Client: How does an antibody grip a surface where exposed acids, which are costly to bury without a partner, sit among hydrophobic side chains? My target is a non-heme iron oxygenase ferredoxin subunit from Bdellovibrionota.

Target: MEYKVARVDQVEPGSCLAVNAGDFELVLFCHADGSYSALEDCCSHADVQLSLGTFENGEIECVAHGARFDARTGKALCMPAVKAVASYQVKIVDQDIFIVLPN

Starting antibody Fv: VH: EVKLLESGGGLVQPGGSQKLSCAASGFPFGYFHMSWVRQAPGKGLEWIGEIRSYGGDTNYTPSLKDKFIISRDNAKNTLYLQMSKVRSEDTALYYCARRLFGSPKYWGQGTTLTVSS VL: DIVMTQAAFSNPVTLGTSASISCRSSKSVSPSDPYSLLYWYLQKPGQSPQLLIYQYSNRASGVPDRFSSSGSGTDFTLRISRVEAEDVGVYYCAQKYLVLLTFGGGTKLEIK

A model of the two together, with the target as the first chain:
């Protein structure tokens, strides 16, 4: 299933945006190089929205305890984060940003 | 359509054990956090706890954590609640719920556990 | 532990008028705080609970705009304008603090 979640002008390079796709709560990242990635918007450690954290150098840091994740893969990068967060494929069609989700 | 169907209630002796099940359908079960909530007869809602979608980590209301074990089988689309050392105060309707926006959003109709005296 | 306190009964209301349901939390919270979130639920007679308001003031899908939530600190209010017969039931507030969710005791809305 592909869901339109944003337009390209809604998120600037180096920024992230909380988006919803059906019942999926996600964070969309626009990387410095203009590419996109998407993760579940829930820190695996503290159950706080990742989109409220700090996005720098391809990494998202949870506001609660400083757990850091790779913004492309969702891989946990340091303690206290131990478990990855889910990542999702992003597709761009013209000016529209889509996320590919399971049925 | 999200569907949640609880089962495994019934009559249990004090001090005994019981395992409740929740069959889920209409959504990709493994991708969602799931909760158990109970309601004693004539009483309010009490959050028991939750299990996360991808880690299997659980969180419980602190006063209940030694009584309950929440687990899931993503291959069977089933959520479980194991309870031990049941007492009369555990008599309740037990709801399975799927989380959205940080709290239970979709609820089953519940299954009733009755602890005899 | 967080305690959410509600009166067991609201003042009875006439259909078409407004009702207010109060909730007090033992933990002071702010709508700007990402760690603590407030929710409202309705349980109609014989039904499972229904989410009305999530994360302080957002109405869940399908919830009419006559439902609104306000408050901060320890005191919160659900307001129902133009009360209808279908609004009868028990209203629960709930607070999510990090991973923990705590329900209030519930307030029964009565129609005159």
């Amino acid at each position: 299933m592909e869901y339109k979640v944003a337009r390209v002008d809604q998120v600037e390079p180096g920024s992230c945006l909380a988006v919803n796709a059906g019942d999926f709560e996600l964070v969309l990242f626009c990387h410095a190089d203009g590419s996109y990635s998407a993760l579940e918007d829930c820190c695996s450690h503290a159950d706080v929205q990742l989109s409220l954290g700090t996005f720098e150098n391809g990494e998202i840091e949870c506001v609660a305890h400083g757990a850091r994740f790779d913004a492309r893969t969702g891989k946990a990068l340091c303690m206290p984060a131990v478990k990855a967060v889910a990542s999702y494929q992003v597709k761009i069609v013209d000016q529209d940003i889509f996320i590919v989700l399971p049925n | 359509e999200v569907k949640l169907l609880e089962s495994g209630g019934g009559l249990v002796q004090p001090g005994g054990s019981q395992k409740l099940s929740c069959a889920a359908s209409g959504f990709p079960f493994g991708y969602f956090h799931m909760s158990w909530v109970r309601q004693a007869p004539g009483k309010g809602l009490e959050w028991i706890g939750e299990i996360r979608s991808y880690g299997g980590d659980t969180n419980y209301t602190p006063s209940l954590k030694d009584k309950f074990i929440i687990s899931r089988d993503n291959a069977k689309n089933t959520l479980y609640l194991q309870m031990s050392k049941v007492r009369s105060e555990d008599t309740a309707l037990y709801y399975c719920a799927r989380r959205l926006f940080g709290s239970p959003k979709y609820w089953g109709q519940g299954t009733t556990l009755t602890v005899s005296s | 532990d967080i305690v959410m306190t509600q009166a067991a009964f609201s003042n009875p209301v006439t259909l078409g008028t407004s009702a207010s349901i109060s909730c007090r939390s033992s933990k002071s919270v702010s709508p700007s705080d990402p760690y603590s979130l407030l929710y409202w639920y309705l349980q109609k007679p014989g039904q499972s609970p229904q989410l009305l308001i999530y994360q302080y003031s957002n109405r869940a899908s399908g919830v009419p705009d006559r439902f609104s939530s306000s408050g901060s600190g320890t005191d919160f209010t659900l307001r129902i304008s133009r009360v209808e017969a279908e609004d009868v039931g028990v209203y629960y507030c709930a607070q999510k603090y990090l991973v923990l969710l705590t329900f209030g005791g519930g307030t029964k809305l009565e129609i005159k």

Consultant: In general, by pairing the charges and covering the nonpolar patches. Every structure and outcome here is computed, with no experiment behind it. Numbering is sequential along each chain; antibody residues are marked heavy or light, and the rest are the target's.

Client: The first trial changes heavy Y to Q at position 31 and heavy G to K at 55. The tyrosine lies against target F24, Y88 and P102; the glycine grazes K83.

Consultant: The modelled interface deteriorates sharply, leaving no reliable pose. Losing an aromatic ring and bringing a positive charge near K83 could each contribute.

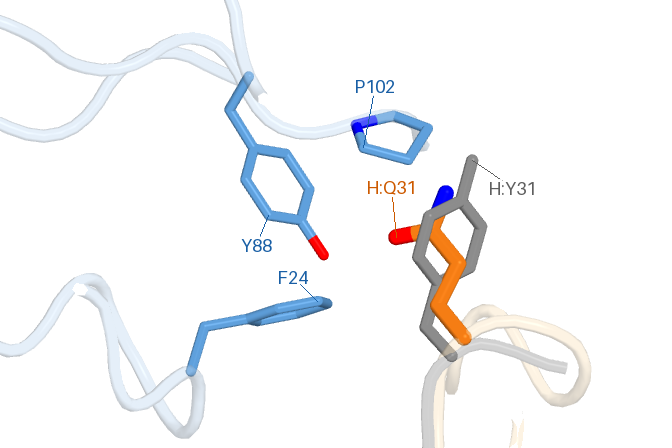
Heavy Y to Q at 31 beside F24, Y88 and P102, with old side chains gray, new ones orange and target residues blue. Only one of the repeated predictions is pictured each time, with dashes for its possible hydrogen bonds; the text follows the consensus of the predictions, so the two can differ.

Client: What about heavy R to G at 52, with light V to S at 99? The arginine rests on S44, and the valine brushes A46 and D47.

Consultant: The pair is predicted to be strongly deleterious, and the antibody's placement becomes uncertain. Removing a long, positive side chain from this acidic region is a plausible cause, but the serine may share responsibility.

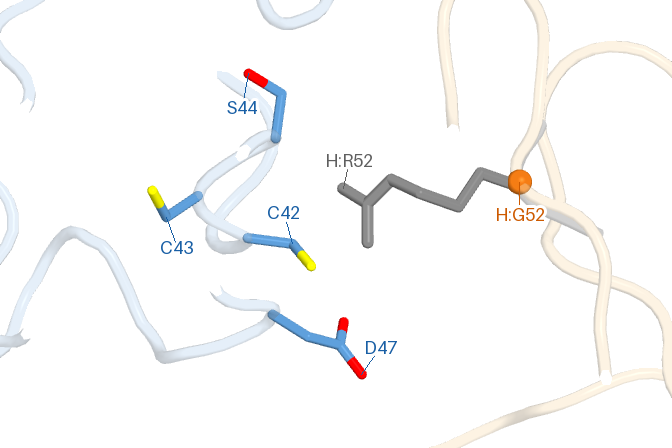
Heavy R to G at 52, overlaid on the earlier pose, near C42, C43, S44 and D47.

Client: And heavy Y to F at 54 alone? That tyrosine skims E40, A84 and V85.

Consultant: This is predicted to be neutral, so the start remains the best design so far. Phenylalanine only brushes A86, and the hydroxyl appears dispensable.

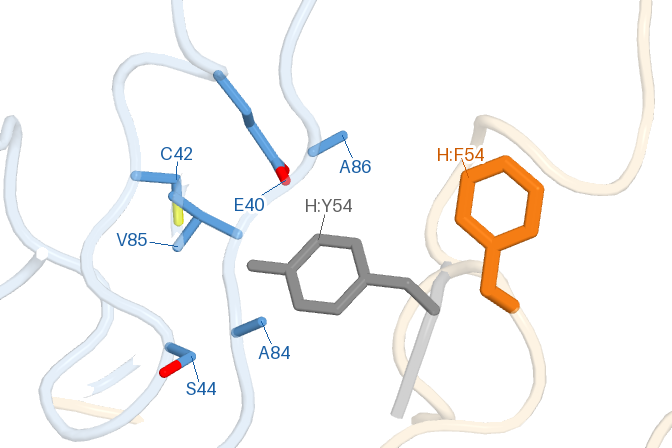
Heavy Y to F at 54 with E40, C42, S44, A84, V85 and A86.

Client: Next come heavy G to E at 55, beside K83, and heavy Y to G at 106, whose tyrosine lies against D23 and hydrogen-bonds to it.

Consultant: The modelled interface holds about level, and neither edit is kept. The glutamate meets K83 and hydrogen-bonds to the backbone of A84. The glycine has no lasting contact, and heavy L100 loses its packing against E25. Gains and losses may cancel.

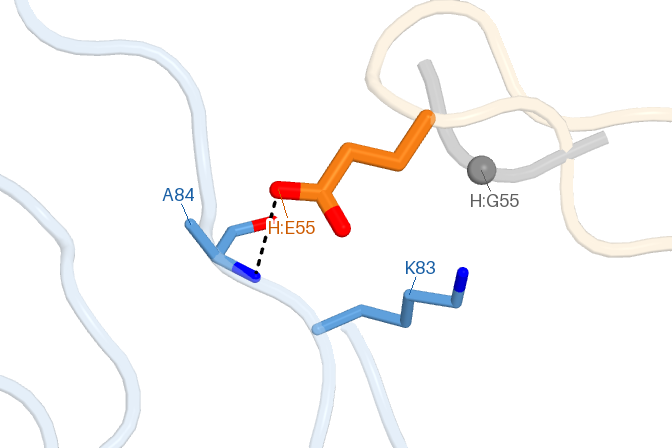
Heavy G to E at 55 with K83 and A84.

Client: Suppose heavy Y to Q at 31, at the F24 patch, comes with heavy G to L at 55, near K83?

Consultant: The modelled interface deteriorates badly, with no dependable pose. Both trials containing this glutamine fare alike, which casts suspicion on it without isolating it.

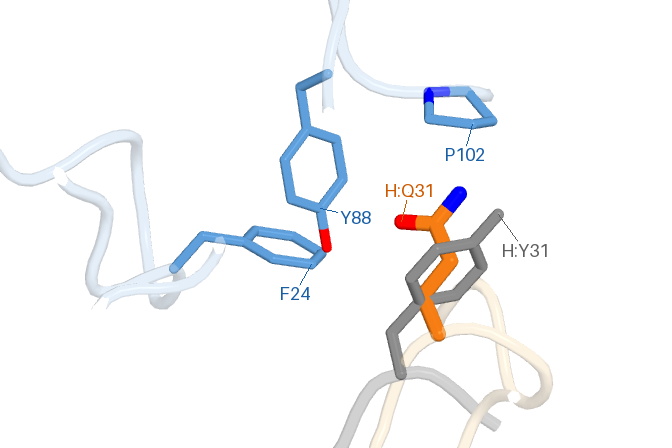
Heavy Y to Q at 31 with F24, Y88 and P102.

Client: How about heavy P to V at 28 and heavy Y to Q at 106? The proline touches F24, P102 and N103; the tyrosine engages D23.

Consultant: Together they are predicted to be highly deleterious, and the docking is unresolved. Since heavy Y106 was removed earlier with little net change, the proline's shape and rigidity may matter more.

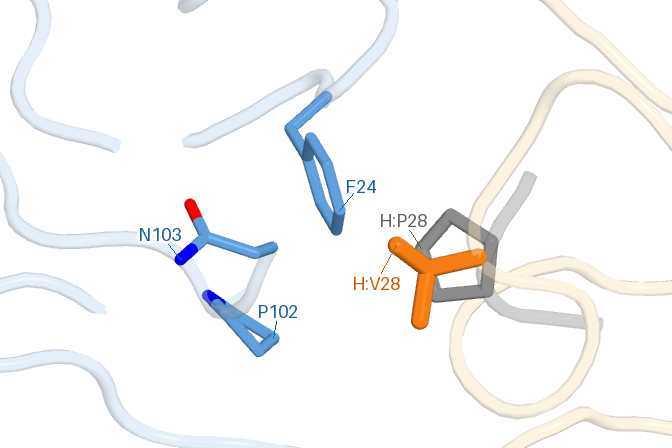
Heavy P to V at 28 with F24, P102 and N103.

Client: Heavy R98 packs against D23 and forms a salt bridge with it. What does R to N at 98 do?

Consultant: With this single edit, the modelled interface deteriorates severely and no trustworthy pose emerges. Asparagine is shorter and uncharged, so D23 probably loses an important partner.

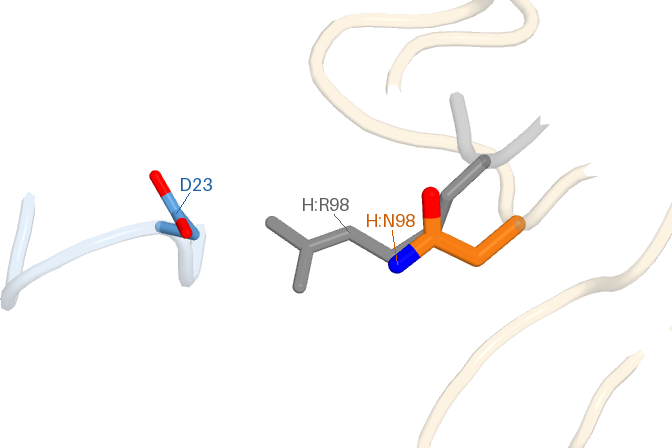
Heavy R to N at 98 with D23.

Client: Then take heavy R to Y at 99 and heavy Y to R at 106. The original arginine pairs with D47, the tyrosine with D23.

Consultant: The prediction is strongly deleterious, without a settled pose. An extra charge near D23 apparently cannot replace the salt bridge to D47, though either edit could be at fault.

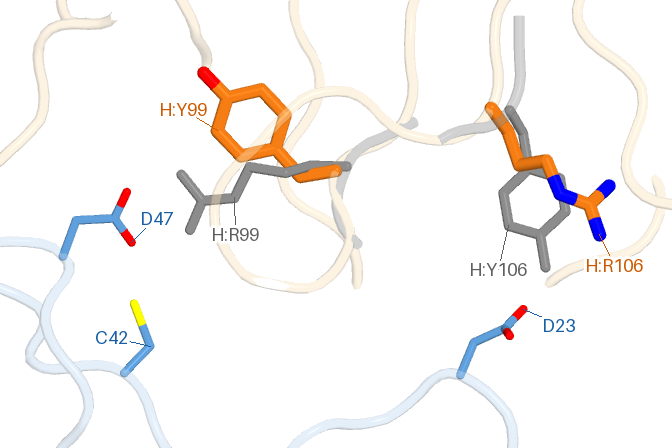
Heavy R to Y at 99 and Y to R at 106 with D23, C42 and D47.

Client: What if heavy Y to F at 54 joins heavy G to L at 56? The old residues lightly touch E40, A84 and V85, and K83, respectively.

Consultant: Here the modelled interface deteriorates. Phenylalanine again skims A86, and leucine merely grazes K83. The phenylalanine was neutral alone, which points to the leucine. Contacts don't explain it; perhaps the loop needs glycine's flexibility.

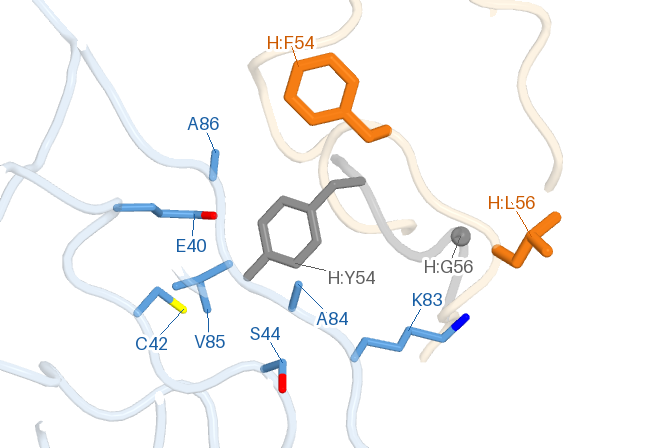
Heavy Y to F at 54 and G to L at 56 with E40, C42, S44, K83, A84, V85 and A86.

Client: Consider heavy P to T at 28, against F24, P102 and N103, plus heavy Y to E at 54, at the edge of E40.

Consultant: That is predicted to be very deleterious, with the pose left in doubt. The proline is lost again, and glutamate may repel E40; the effects cannot be separated.

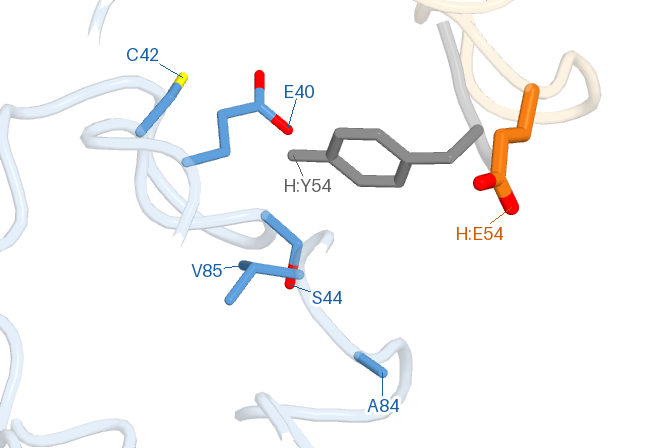
Heavy Y to E at 54, overlaid on the earlier pose, near E40, C42, S44, A84 and V85.

Client: Now light Y to V at 35 and light L to F at 98. The tyrosine hydrogen-bonds to the backbone of V63 and touches A64; the leucine brushes A46 and D47.

Consultant: The modelled interface improves, making this the best design so far. Valine settles against V48, while phenylalanine covers A46 and H65. Better nonpolar fit seems to outweigh the lost hydrogen bond, though neither edit can be credited alone.

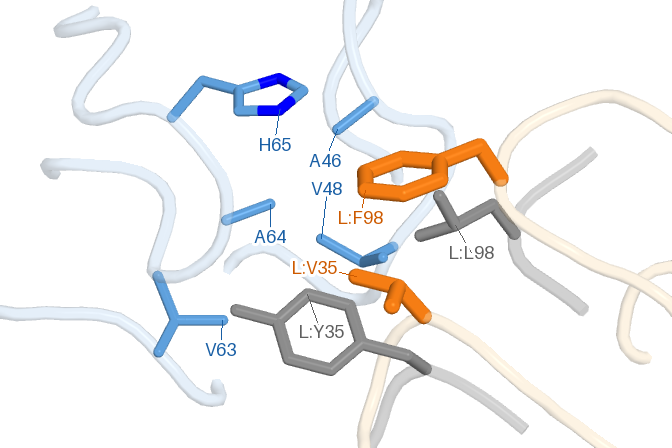
Light Y to V at 35 and L to F at 98 with A46, V48, V63, A64 and H65.

Client: On that design, light V99 sits against D47. What about V to A at 99?

Consultant: It is predicted to be beneficial and is carried forward. Alanine still contacts D47, and light K96 gains a hydrogen bond to that residue's backbone, although heavy H33 loses one to E40. The smaller side chain may let the loop seat more closely.

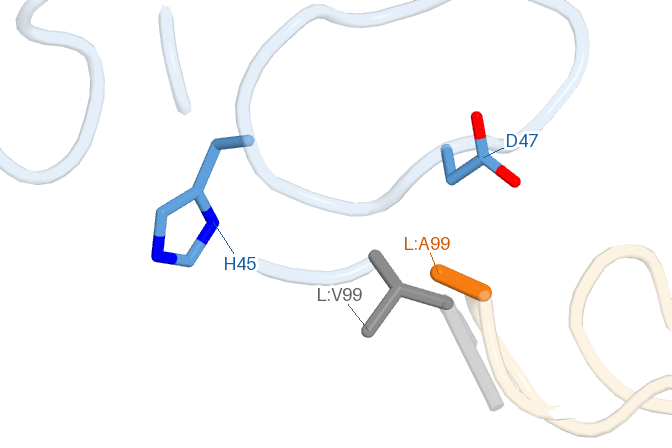
Light V to A at 99 with H45 and D47.

Client: And light A to G at 99, beside D47, with light P to V at 34, which rests on V63?

Consultant: The modelled interface deteriorates, so neither stays. Valine reaches L52 as well as V63, and heavy H33 regains its bond to E40. But glycine only skims A46 and D47, light K96 loses its backbone bond, and light F98 leaves A46. Both edits may loosen their loops.

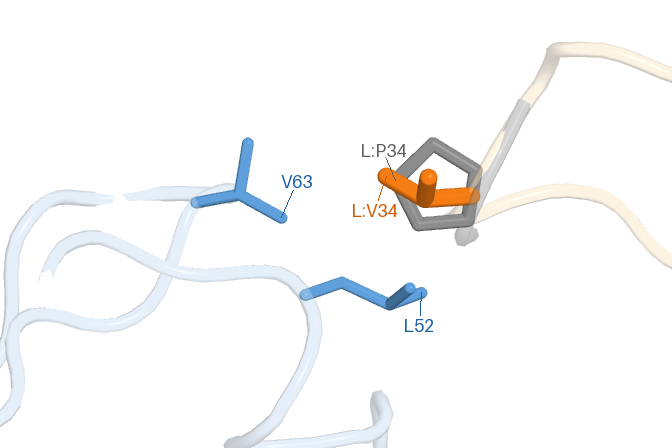
Light P to V at 34 with L52 and V63.

Client: What happens with heavy Y to V at 31 alone, where the ring meets F24, Y88 and P102?

Consultant: It is predicted to be severely deleterious, leaving no credible pose. Hydrophobicity alone seems insufficient: like glutamine, valine lacks a broad ring to span this patch.

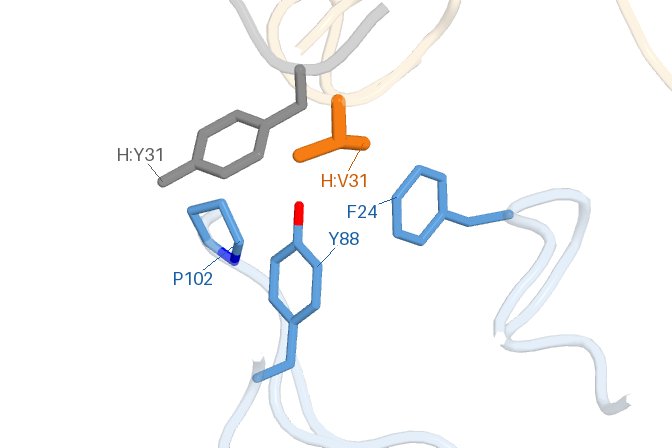
Heavy Y to V at 31 with F24, Y88 and P102.

Client: How do heavy T to V at 58 and light V to A at 29 fare? Neither old residue makes steady contact with the target.

Consultant: The modelled interface improves, and both enter the best design so far. The new residues make no steady contact either, so contacts offer no explanation; an effect on loop shape is possible.

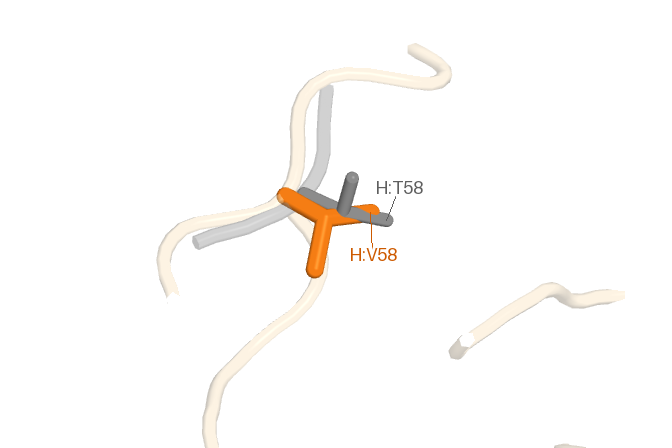
Heavy T to V at 58, with no target residue close enough to draw.

Client: Take heavy L to G at 100 and light V to E at 35. The leucine lies across D23 and E25, the valine against V48.

Consultant: The modelled interface deteriorates greatly. Glycine just grazes E25, and glutamate V48. Heavy R52 loses a salt bridge to E40, and heavy Y106 its packing against D23. Stripping one nonpolar contact and putting charge into another probably both cost something.

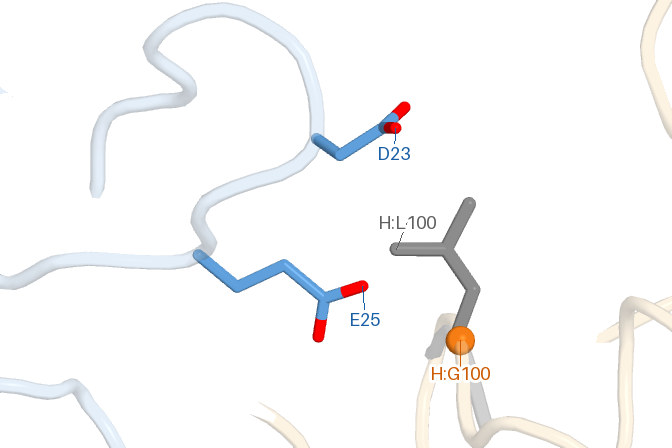
Heavy L to G at 100 with D23 and E25.

Client: Which design is best overall?

Consultant: The one with light A29, V35, F98 and A99 and heavy V58. Its modelled interface is far better than the start's and is predicted with confidence.

Final design: VH: EVKLLESGGGLVQPGGSQKLSCAASGFPFGYFHMSWVRQAPGKGLEWIGEIRSYGGDVNYTPSLKDKFIISRDNAKNTLYLQMSKVRSEDTALYYCARRLFGSPKYWGQGTTLTVSS VL: DIVMTQAAFSNPVTLGTSASISCRSSKSASPSDPVSLLYWYLQKPGQSPQLLIYQYSNRASGVPDRFSSSGSGTDFTLRISRVEAEDVGVYYCAQKYFALLTFGGGTKLEIK

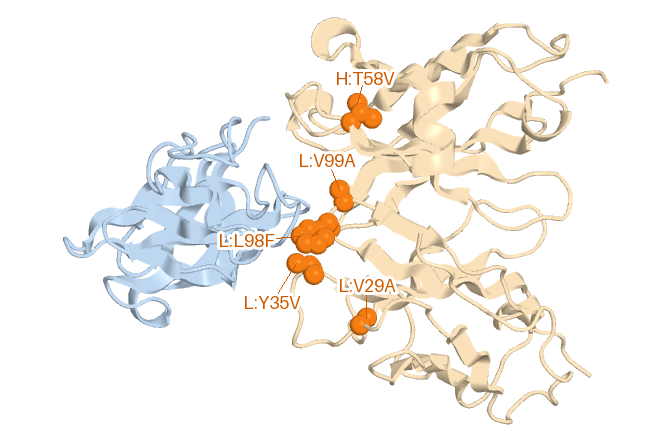
The final complex, with the target pale blue, the antibody pale orange and changed side chains as orange spheres.

Client: So what does this target want?

Consultant: The predictions favor positive partners for its acids: heavy R98 for D23, heavy R99 and light K96 for D47, and heavy R52 for E40. Heavy D57 pairs with K83. The F24 patch favors a ring at heavy 31, flanked by heavy P28 and F32, while heavy L100 covers D23 and E25.

On the light chain, they favor a compact hydrophobe at 35 against V48, an aromatic at 98 over A46 and H65, and alanine at 99. Single edits support heavy Y31, heavy R98 and light A99; the rest relies on paired edits or modelled contacts. They argue against removing the arginines or loop prolines, shrinking heavy 31 or 100, adding bulk at heavy 56, and placing an acid beside V48 or E40.